Scientist: The starting design is an antibody Fv against the J domain of Arabidopsis thaliana chaperone protein dnaJ 72.

Target: DHYQVLGVTRNATKKEVKDAFRRLAIKYHPDKHAQSPEHVRHNATVRFKLVSEAYEVLNDDLKRASYNAGS

Starting design: VH: EVQLVQSGAEVKKPGESLKISCKGSGYTFSVFPIGWVRQMPGKGLEWMGYINPFINLIRYSEKFKVQVTISADKSISTAYLQWSSLKASDTAMYYCARIDYSDLTYIGMSVWGQGTLVTVSS VL: DIVMTQTPLSLSVTPGQPASISCRSSQSLLYSDGKNYLHWYLQKPGQSPQLLIYEASNRFSGVPDRFSGSGSGTDFTLKISRVEAEDVGVYYCMQTLRIPYTFGQGTKVEIK

This is the structural model for those sequences.
């Protein structure tokens, strides 16, 4: 669930979605984990991709509306 | 409930091929890596490798790299371990395990399959 | 490869008494992020392995608090404060710092 991935409620404003994305993207960014063991870096990559995918849907009015309707 | 269910025991002859399976349920399969662990009769645990389905990544212990193939089919939530030509020395119990993280914190192999016993004898 | 050496390889314990298992690695498992990539597993007779301790000292969910892990760098210890019948099995340490990931030889714990 994209809302769970970003840690926001289904009523989250566009600003709240964007703020959550920025915070999580920085936390999981591959550059921040370049010095970690391989499996830790790969886990961060998975998290970064999940966060990016959620943002792509929830920050776009049309995609968000479609996502909510199809859920 | 998170579960890994492995295919049943196999009795094979040297030179035969084999593909054993590990099916995940109760979670989003692709998000977590699956590791494979060998236990020869009466022996300890050996890490064979893992697959991270989300980023299409496979890593092997060098010892096993040319002996087995690790793969997964995300559409049916299943990981595989495969031999093209079995040897008697492949007789062992084979476990799959889901590698867990809590956020960025490594947890480890917290969910294990029941094991698949492979017996290779003439 | 990082070699993991457990001592003892076998341990016979009177019920209710403590047990201690040592694990030594050929290279430091303390990484620059401040974490020790050393974990403990138990394999009870006839069962799949189960996770007990991750990152040297953290008990996995549902693991009784009589189990504790300690140590850093190359020397690690698993302690059982009061051994119970259900604790019998083979204990393995495992490192996940560097591929190939490696297990110790195992320590068999029995009730005498």
């Amino acid at each position: 669930d994209h809302y769970q991935v970003l840690g926001v409620t289904r009523n989250a404003t566009k600003k709240e979605v964007k703020d959550a994305f920025r915070r999580l993207a920085i936390k999981y960014h591959p550059d921040k984990h370049a010095q970690s063991p391989e499996h830790v870096r790969h886990n961060a990559t998975v998290r970064f991709k999940l966060v990016s995918e959620a943002y792509e849907v929830l920050n776009d009015d049309l995609k968000r509306a479609s996502y909510n309707a199809g859920s | 409930e998170v579960q890994l269910v492995q295919s049943g025991a196999e009795v094979k002859k040297p030179g035969e091929s084999l593909k054993i399976s590990c099916k995940g349920s109760g979670y989003t399969f692709s998000v977590f890596p699956i590791g494979w662990v060998r236990q020869m009769p009466g022996k300890g645990l050996e890490w064979m490798g893992y697959i991270n389905p989300f980023i299409n990544l496979i890593r092997y212990s060098e010892k096993f790299k040319v002996q087995v193939t690790i793969s997964a089919d995300k559409s049916i939530s299943t990981a595989y371990l495969q031999w093209s030509s079995l040897k008697a020395s492949d007789t062992a119990m084979y476990y799959c395990a889901r590698i867990d993280y809590s956020d960025l914190t490594y947890i480890g192999m917290s969910v294990w399959g029941q094991g698949t016993l492979v017996t290779v004898s003439s | 490869d990082i070699v993991m050496t457990q001592t003892p390889l076998s341990l016979s314990v009177t019920p209710g008494q403590p047990a201690s298992i040592s694990c030594r690695s050929s290279q430091s498992l303390l990484y620059s992020d401040g974490k020790n990539y050393l974990h403990w597993y138990l394999q009870k007779p006839g069962q799949s392995p189960q996770l007990l301790i991750y990152e040297a000292s953290n008990r996995f969910s549902g693991v009784p608090d009589r189990f504790s892990g300690s140590g850093s760098g190359t020397d690690f210890t698993l302690k059982i404060s009061r051994v119970e019948a259900e604790d019998v099995g083979v204990y393995y340490c495992m490192q996940t710092l560097r591929i190939p990931y490696t297990f110790g030889q195992g320590t068999k714990v029995e009730i005498k």

How does it sit?

Colleague: It covers a target loop, Gln35 to Pro37, and the neighbouring helices. The light chain meets the loop, heavy CDR2 follows the helix from Glu38 to Leu50, and heavy CDR3 reaches across to Lys27 and Tyr28. Both chains surround target His39. Numbering is sequential along each chain. All the structures and outcomes here are model predictions, untested by experiment.

Scientist: The first step is heavy D103F with light Y37A. Heavy Asp103 forms a salt bridge with target Lys27 and hydrogen bonds with Tyr28 and Asn43, while light Tyr37 rests on target Pro37, His39 and Val40. Is the variant a stronger or weaker binder?

Colleague: A far weaker one, by prediction, with no reliable pose. Losing a charge pair and an aromatic contact together probably explains it, though their shares are unknown. The starting design remains the incumbent, our best so far.

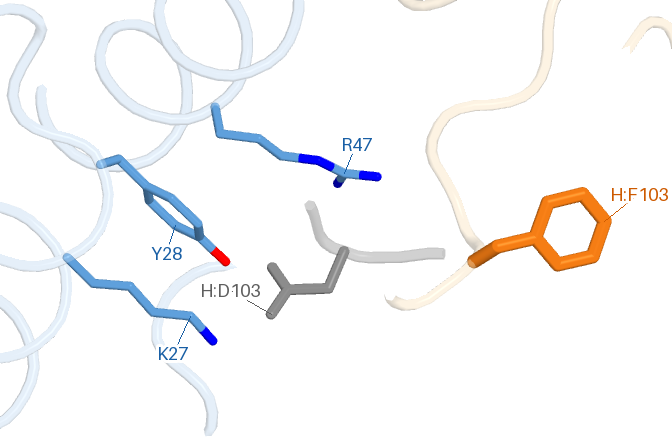
Heavy D103F overlaid on the earlier pose near target Lys27, Tyr28 and Arg47, with the old side chain gray, the new orange and the target blue. The close-ups each come from a single predicted structure, whose polar contacts are dashed; the text goes by what most predictions agree on, which may be fewer bonds.

Scientist: Next come light Y31V and D33V. Tyr31 lies along target Gln35, Ser36 and Pro37 and hydrogen-bonds to the Gln35 backbone; Asp33 grazes Pro37. True or false: this binds about as well as the incumbent?

Colleague: False; predicted binding is much worse, so both edits are dropped. The variant cannot be placed confidently. Valine may be too short to cover the loop as the ring does.

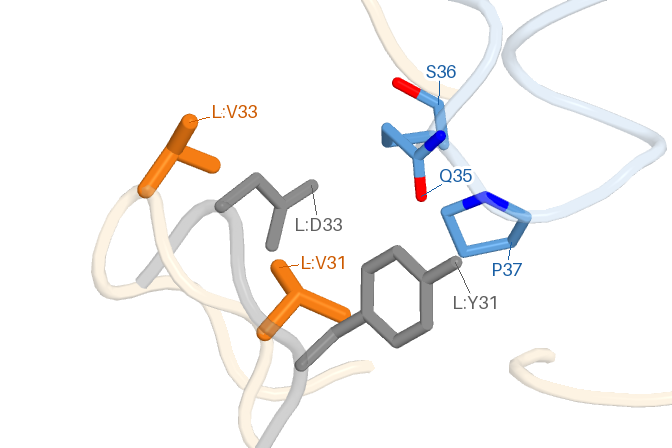
Light Y31V and D33V overlaid on the earlier pose beside target Gln35, Ser36 and Pro37.

Scientist: Heavy Val31 touches target Leu50, and heavy Tyr106 lies against target His39. Do heavy V31I and Y106V together improve or spoil binding?

Colleague: They are predicted to spoil it, and the incumbent stays. The pose is uncertain. Removing a ring beside His39 seems a likelier cause than adding one carbon near Leu50, but this step cannot separate them.

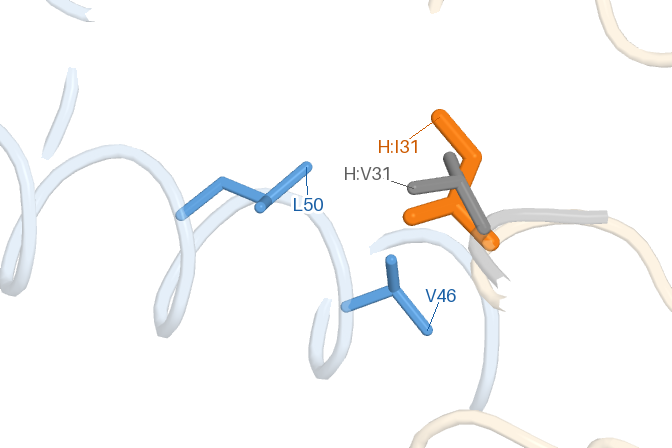
Heavy V31I with target Val46 and Leu50.

Scientist: Heavy F54T replaces a ring that sits against target Val46, Lys49 and Leu50. Does binding improve over the incumbent?

Colleague: No, computed binding is on a par, and the edit is not kept. Threonine retains Val46 and Lys49, loses Leu50, and hydrogen-bonds to Lys49 through its backbone. The gain may offset the loss.

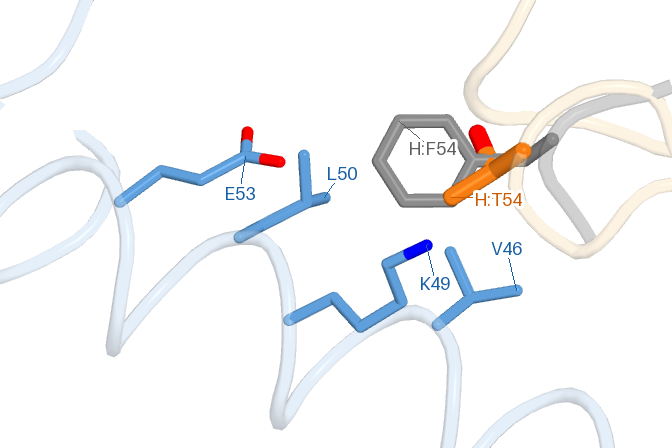
Heavy F54T with target Val46, Lys49, Leu50 and Glu53.

Scientist: Now heavy V31I, at the contact with target Leu50, comes with light L97F, where leucine rests on target Pro37. Does this weaken or strengthen binding?

Colleague: It strengthens predicted binding, and both edits enter the incumbent. Heavy Ile31 still meets Leu50, while light Phe97 only brushes Pro37. Light Ser32 gains hydrogen bonds to target Gln35 as light Tyr31 loses its own. A better fit at Leu50 or a resettled loop could be responsible; neither edit can take sole credit.

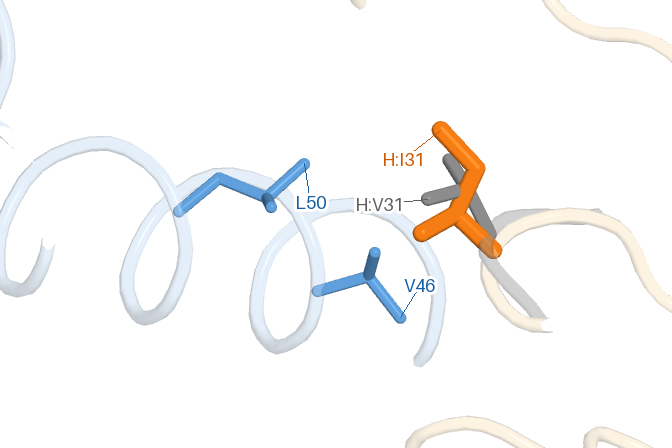
Heavy V31I beside target Val46 and Leu50.

Scientist: Heavy Y106F removes just the hydroxyl from the ring against target His39. Is that a stronger binder or a weaker one?

Colleague: A much weaker one in the model, with no dependable pose, so tyrosine stays. The hydroxyl appears to matter, although the modelled contacts show no hydrogen bond to the target that would explain why.

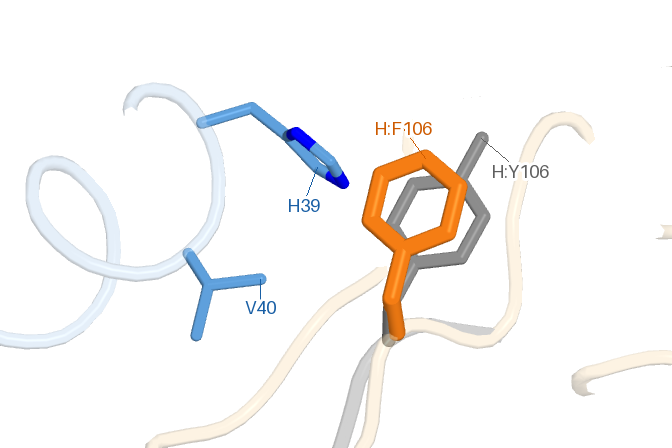
Heavy Y106F overlaid on the earlier pose near target His39 and Val40.

Scientist: Light Y37I changes the tyrosine covering target Pro37, His39 and Val40. Suppose I claim binding stays about equal. True or false?

Colleague: False; it is expected to fall sharply, and the edit is discarded. No trustworthy pose emerges. Isoleucine is hydrophobic but, like the earlier alanine, probably lacks the reach and flat face to span those residues.

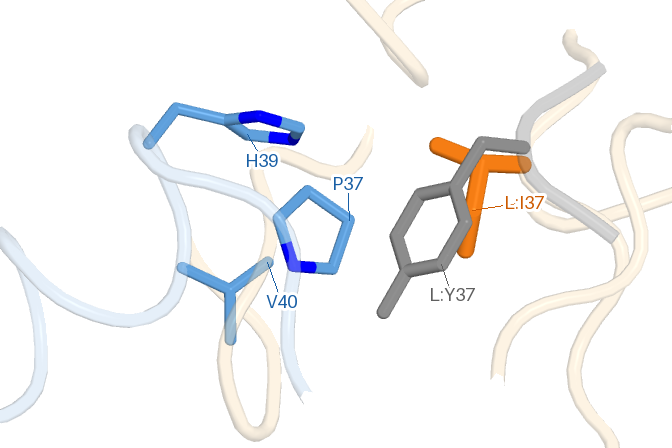
Light Y37I overlaid on the earlier pose near target Pro37, His39 and Val40.

Scientist: The next step pairs heavy D103M with light Y31A. The aspartate bonds to target Lys27, Tyr28 and Asn43, and the tyrosine lines the target loop. Does that help or harm binding?

Colleague: It harms predicted binding greatly, and the incumbent holds. The placement is unresolved. Methionine cannot form the salt bridge and alanine offers the loop little surface, so either could contribute.

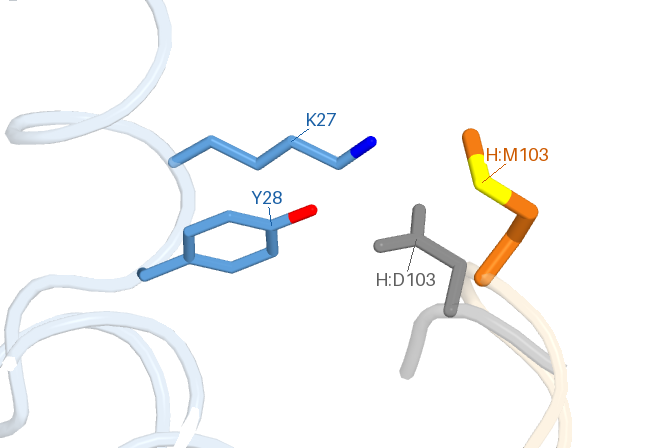
Heavy D103M overlaid on the earlier pose near target Lys27 and Tyr28.

Scientist: Take heavy R59Y with light D33R. Heavy Arg59 forms a salt bridge with target Glu38, and light Asp33 skims target Gln35 to Pro37. Is binding better than the incumbent's?

Colleague: No, modelled binding declines steeply, so neither is kept. Without a credible pose, I can only suspect the lost pairing with Glu38, perhaps compounded by the charge reversal beside the loop.

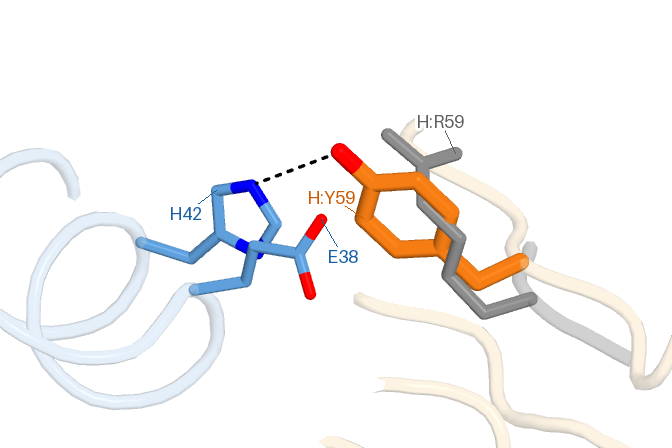
Heavy R59Y with target Glu38 and His42.

Scientist: Heavy R59S and Y106Q change the arginine paired with target Glu38 and the ring on target His39. Do they weaken or strengthen binding?

Colleague: They weaken it severely in the prediction and are set aside. The pose is again in doubt. Serine has no charge and glutamine no ring, so polarity alone seems insufficient at one or both sites.

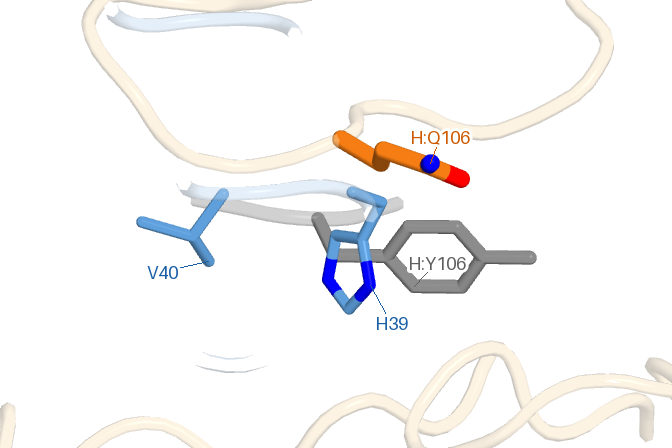
Heavy Y106Q with target His39 and Val40.

Scientist: What about heavy N52W with heavy S102D? Asn52 hardly reaches target His42 and Val46, and Ser102 has no persistent target contact. Stronger binder or weaker?

Colleague: Stronger, as computed, and this becomes the incumbent. Trp52 lies against target His39, His42, Asn43 and Val46. Heavy Tyr50 now meets His39, heavy Ile55 meets Val46, and the heavy Phe54 backbone bonds to target Lys49. The broad indole plausibly fills spare room along the helix. Asp102 makes no lasting contact, but it could contribute indirectly.

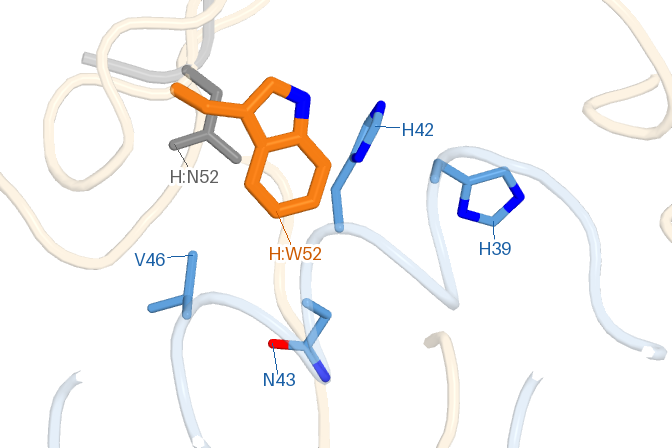
Heavy N52W with target His39, His42, Asn43 and Val46.

Scientist: Next are heavy L104T and light D33S. Heavy Leu104 nestles among target Lys27, Tyr28, His33 and Ala44; light Asp33 now shares a backbone-to-backbone hydrogen bond with target Gln35. True or false: binding is about equal?

Colleague: False; it is predicted to be worse, and the incumbent stands. Thr104 keeps only His33, and Ser33 has no stable contact. Light Ser32 loses its bonds to Gln35, and heavy Phe54 its bond to target Lys49. Smaller, more polar threonine probably underfills the site, though the loosened loop may also matter.

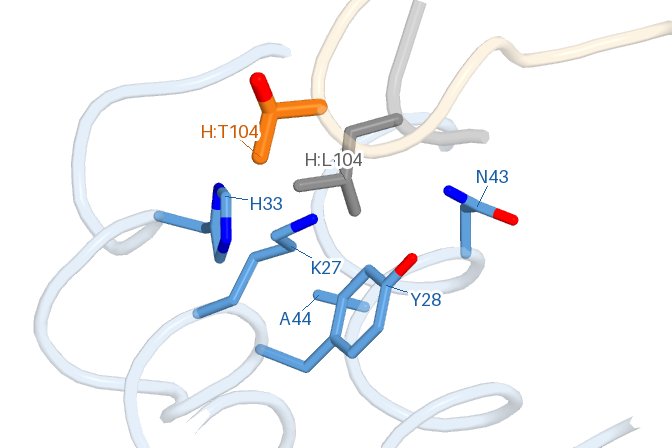
Heavy L104T with target Lys27, Tyr28, His33, Asn43 and Ala44.

Scientist: Heavy D103G comes alone, removing the side chain that engages target Lys27 and Tyr28. Does it improve or spoil binding?

Colleague: It spoils modelled binding, so aspartate stays. Glycine preserves the backbone bond to target Asn43 but loses Lys27 and Tyr28, and some hydrogen bonds to target Gln35 and Lys49 vanish elsewhere. This suggests the carboxylate matters, consistent with the phenylalanine and methionine variants, although glycine may also loosen the binder's loop.

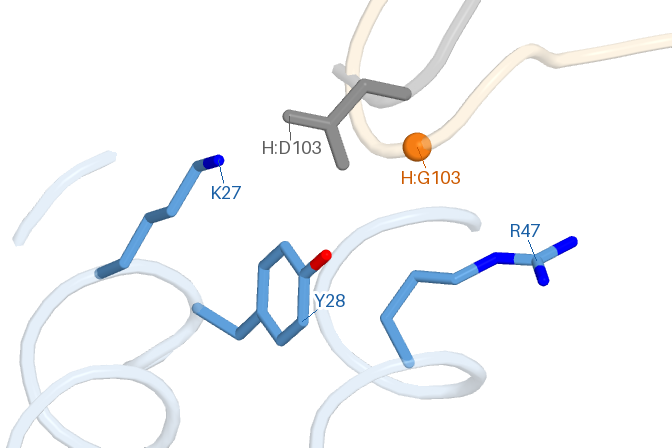
Heavy D103G with target Lys27, Tyr28 and Arg47.

Scientist: Heavy L104G removes the leucine among target Lys27, Tyr28, His33 and Ala44, while light Y31L replaces the ring along target Gln35 to Pro37. Does binding improve?

Colleague: No, expected binding drops a long way, and neither is retained. Gly104 makes only a backbone bond to Tyr28, and light Leu31 misses Gln35. Heavy Asp103 loses its hydrogen bonds to target Tyr28 and Asn43, and heavy Phe54 its bond to Lys49. Heavy Tyr101 gains contact with target His39 and Val40, apparently too little compensation.

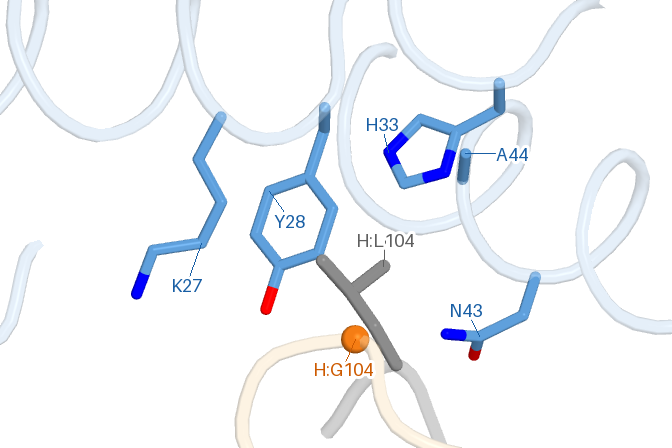
Heavy L104G with target Lys27, Tyr28, His33, Asn43 and Ala44.

Scientist: Heavy Y106T alters the ring on target His39, and light D33Q the residue whose backbone bonds to target Gln35. Does the pair weaken or strengthen binding?

Colleague: It greatly weakens predicted binding, leaving the incumbent in place. There is no convincing pose to inspect. I suspect the tyrosine's loss, since every replacement there accompanies a decline, but the light edit may contribute.

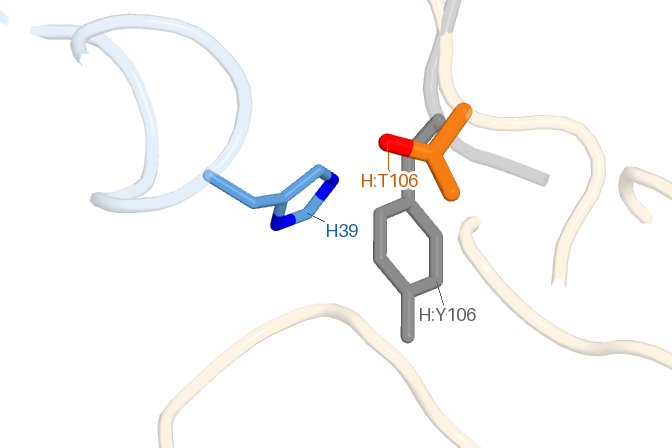
Heavy Y106T with target His39.

Scientist: Consider heavy F54Y with light S32F. Heavy Phe54 contacts target Val46, Lys49 and Leu50, and light Ser32 hydrogen-bonds to target Gln35. Is this binder stronger or weaker?

Colleague: Neither; it is computed to bind equivalently and is not adopted. Tyr54 keeps the packing and gains a hydrogen bond to target Glu53, but loses the backbone bond to Lys49. Phe32 leans on Gln35 instead of bonding to it. These trades may cancel out.

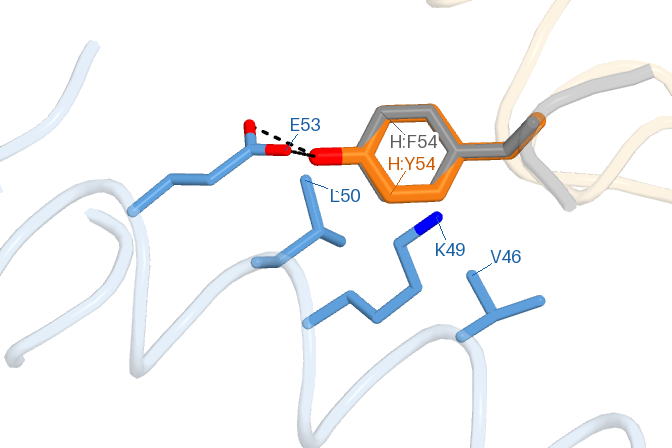
Heavy F54Y with target Val46, Lys49, Leu50 and Glu53.

Scientist: Heavy R59L replaces the salt-bridge partner of target Glu38, and light Y31F trims the tyrosine along target Gln35 to Pro37. True or false: binding matches the incumbent's?

Colleague: False; the prediction is worse, so both are dropped. Leu59 meets target His42 and Phe31 still covers the loop, but the salt bridge goes, as do the bonds from light Ser32 and Asp33 to Gln35. New packing elsewhere, including light Ile99 on Glu38, seemingly cannot replace those polar contacts.

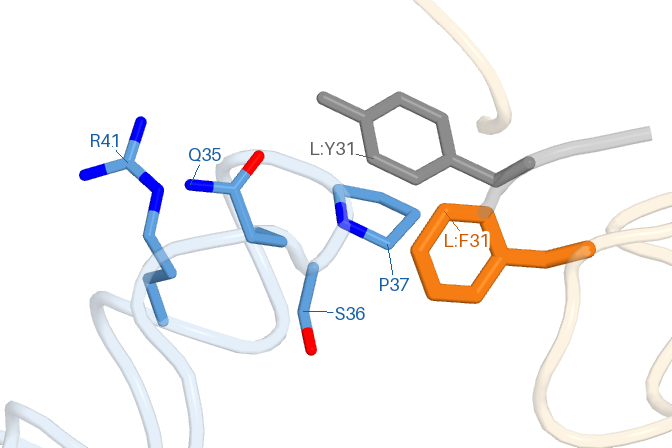
Light Y31F with target Gln35, Ser36, Pro37 and Arg41.

Scientist: Light Y101E changes the light chain's own Tyr101, which rests against target His39. Does it improve or spoil binding?

Colleague: It improves predicted binding and joins the incumbent. Glu101 only grazes His39, while heavy Ile55 gains contact with target Thr45. An acid near histidine might be favorable, or removing the ring might ease crowding, but the contacts do not settle the reason.

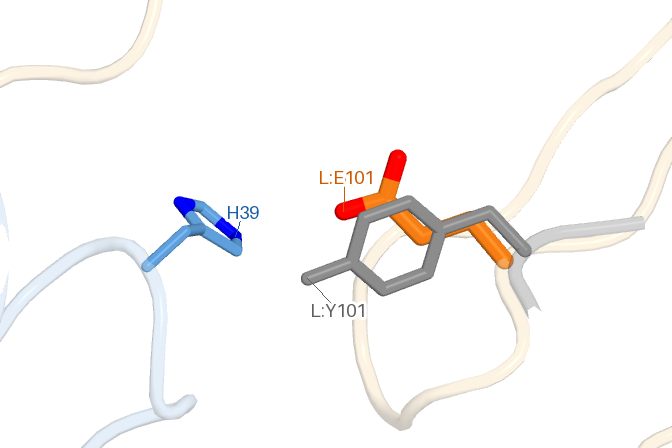
Light Y101E with target His39.

Scientist: Which design is best overall?

Colleague: The one carrying heavy V31I, N52W and S102D with light L97F and Y101E. It is predicted to bind far better than the start, with moderate confidence in the modelled interface.

Final design: VH: EVQLVQSGAEVKKPGESLKISCKGSGYTFSIFPIGWVRQMPGKGLEWMGYIWPFINLIRYSEKFKVQVTISADKSISTAYLQWSSLKASDTAMYYCARIDYDDLTYIGMSVWGQGTLVTVSS VL: DIVMTQTPLSLSVTPGQPASISCRSSQSLLYSDGKNYLHWYLQKPGQSPQLLIYEASNRFSGVPDRFSGSGSGTDFTLKISRVEAEDVGVYYCMQTFRIPETFGQGTKVEIK

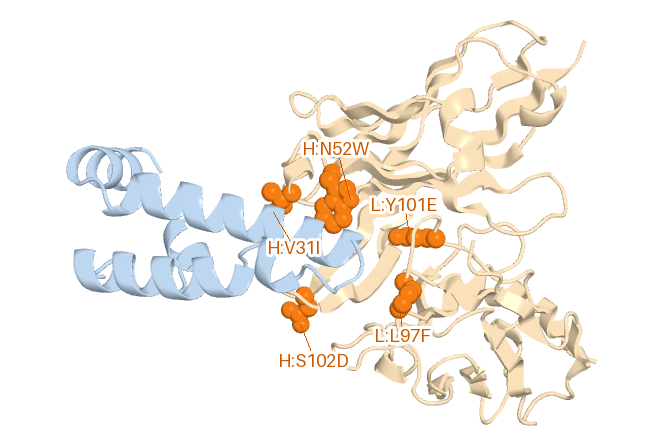
The whole final complex, with the target pale blue, the binder pale orange and side chains that differ from the start as orange spheres.

Scientist: So what does this target want from a binder?

Colleague: The predictions favor aromatic side chains around target His39, especially tyrosines at heavy 106 and light 37, with heavy Tyr50 and Trp52 alongside and hydrogen bonds from heavy Tyr101 and light Thr96. They favor complementary charges on either side: heavy Asp103 for target Lys27, and heavy Arg59 for target Glu38. Heavy Leu104 supplies hydrophobic bulk near target Tyr28, and light Tyr31 a ring along the loop, though the evidence for those two, Arg59 and Trp52 comes from paired edits.

Heavy 54 tolerates threonine or tyrosine, and light 101 does better with glutamate than tyrosine, so not every ring is needed. What the predictions advise against is breaking the salt bridges, shrinking heavy Leu104 or light Tyr31, and replacing light Tyr37 or heavy Tyr106, the latter even with phenylalanine.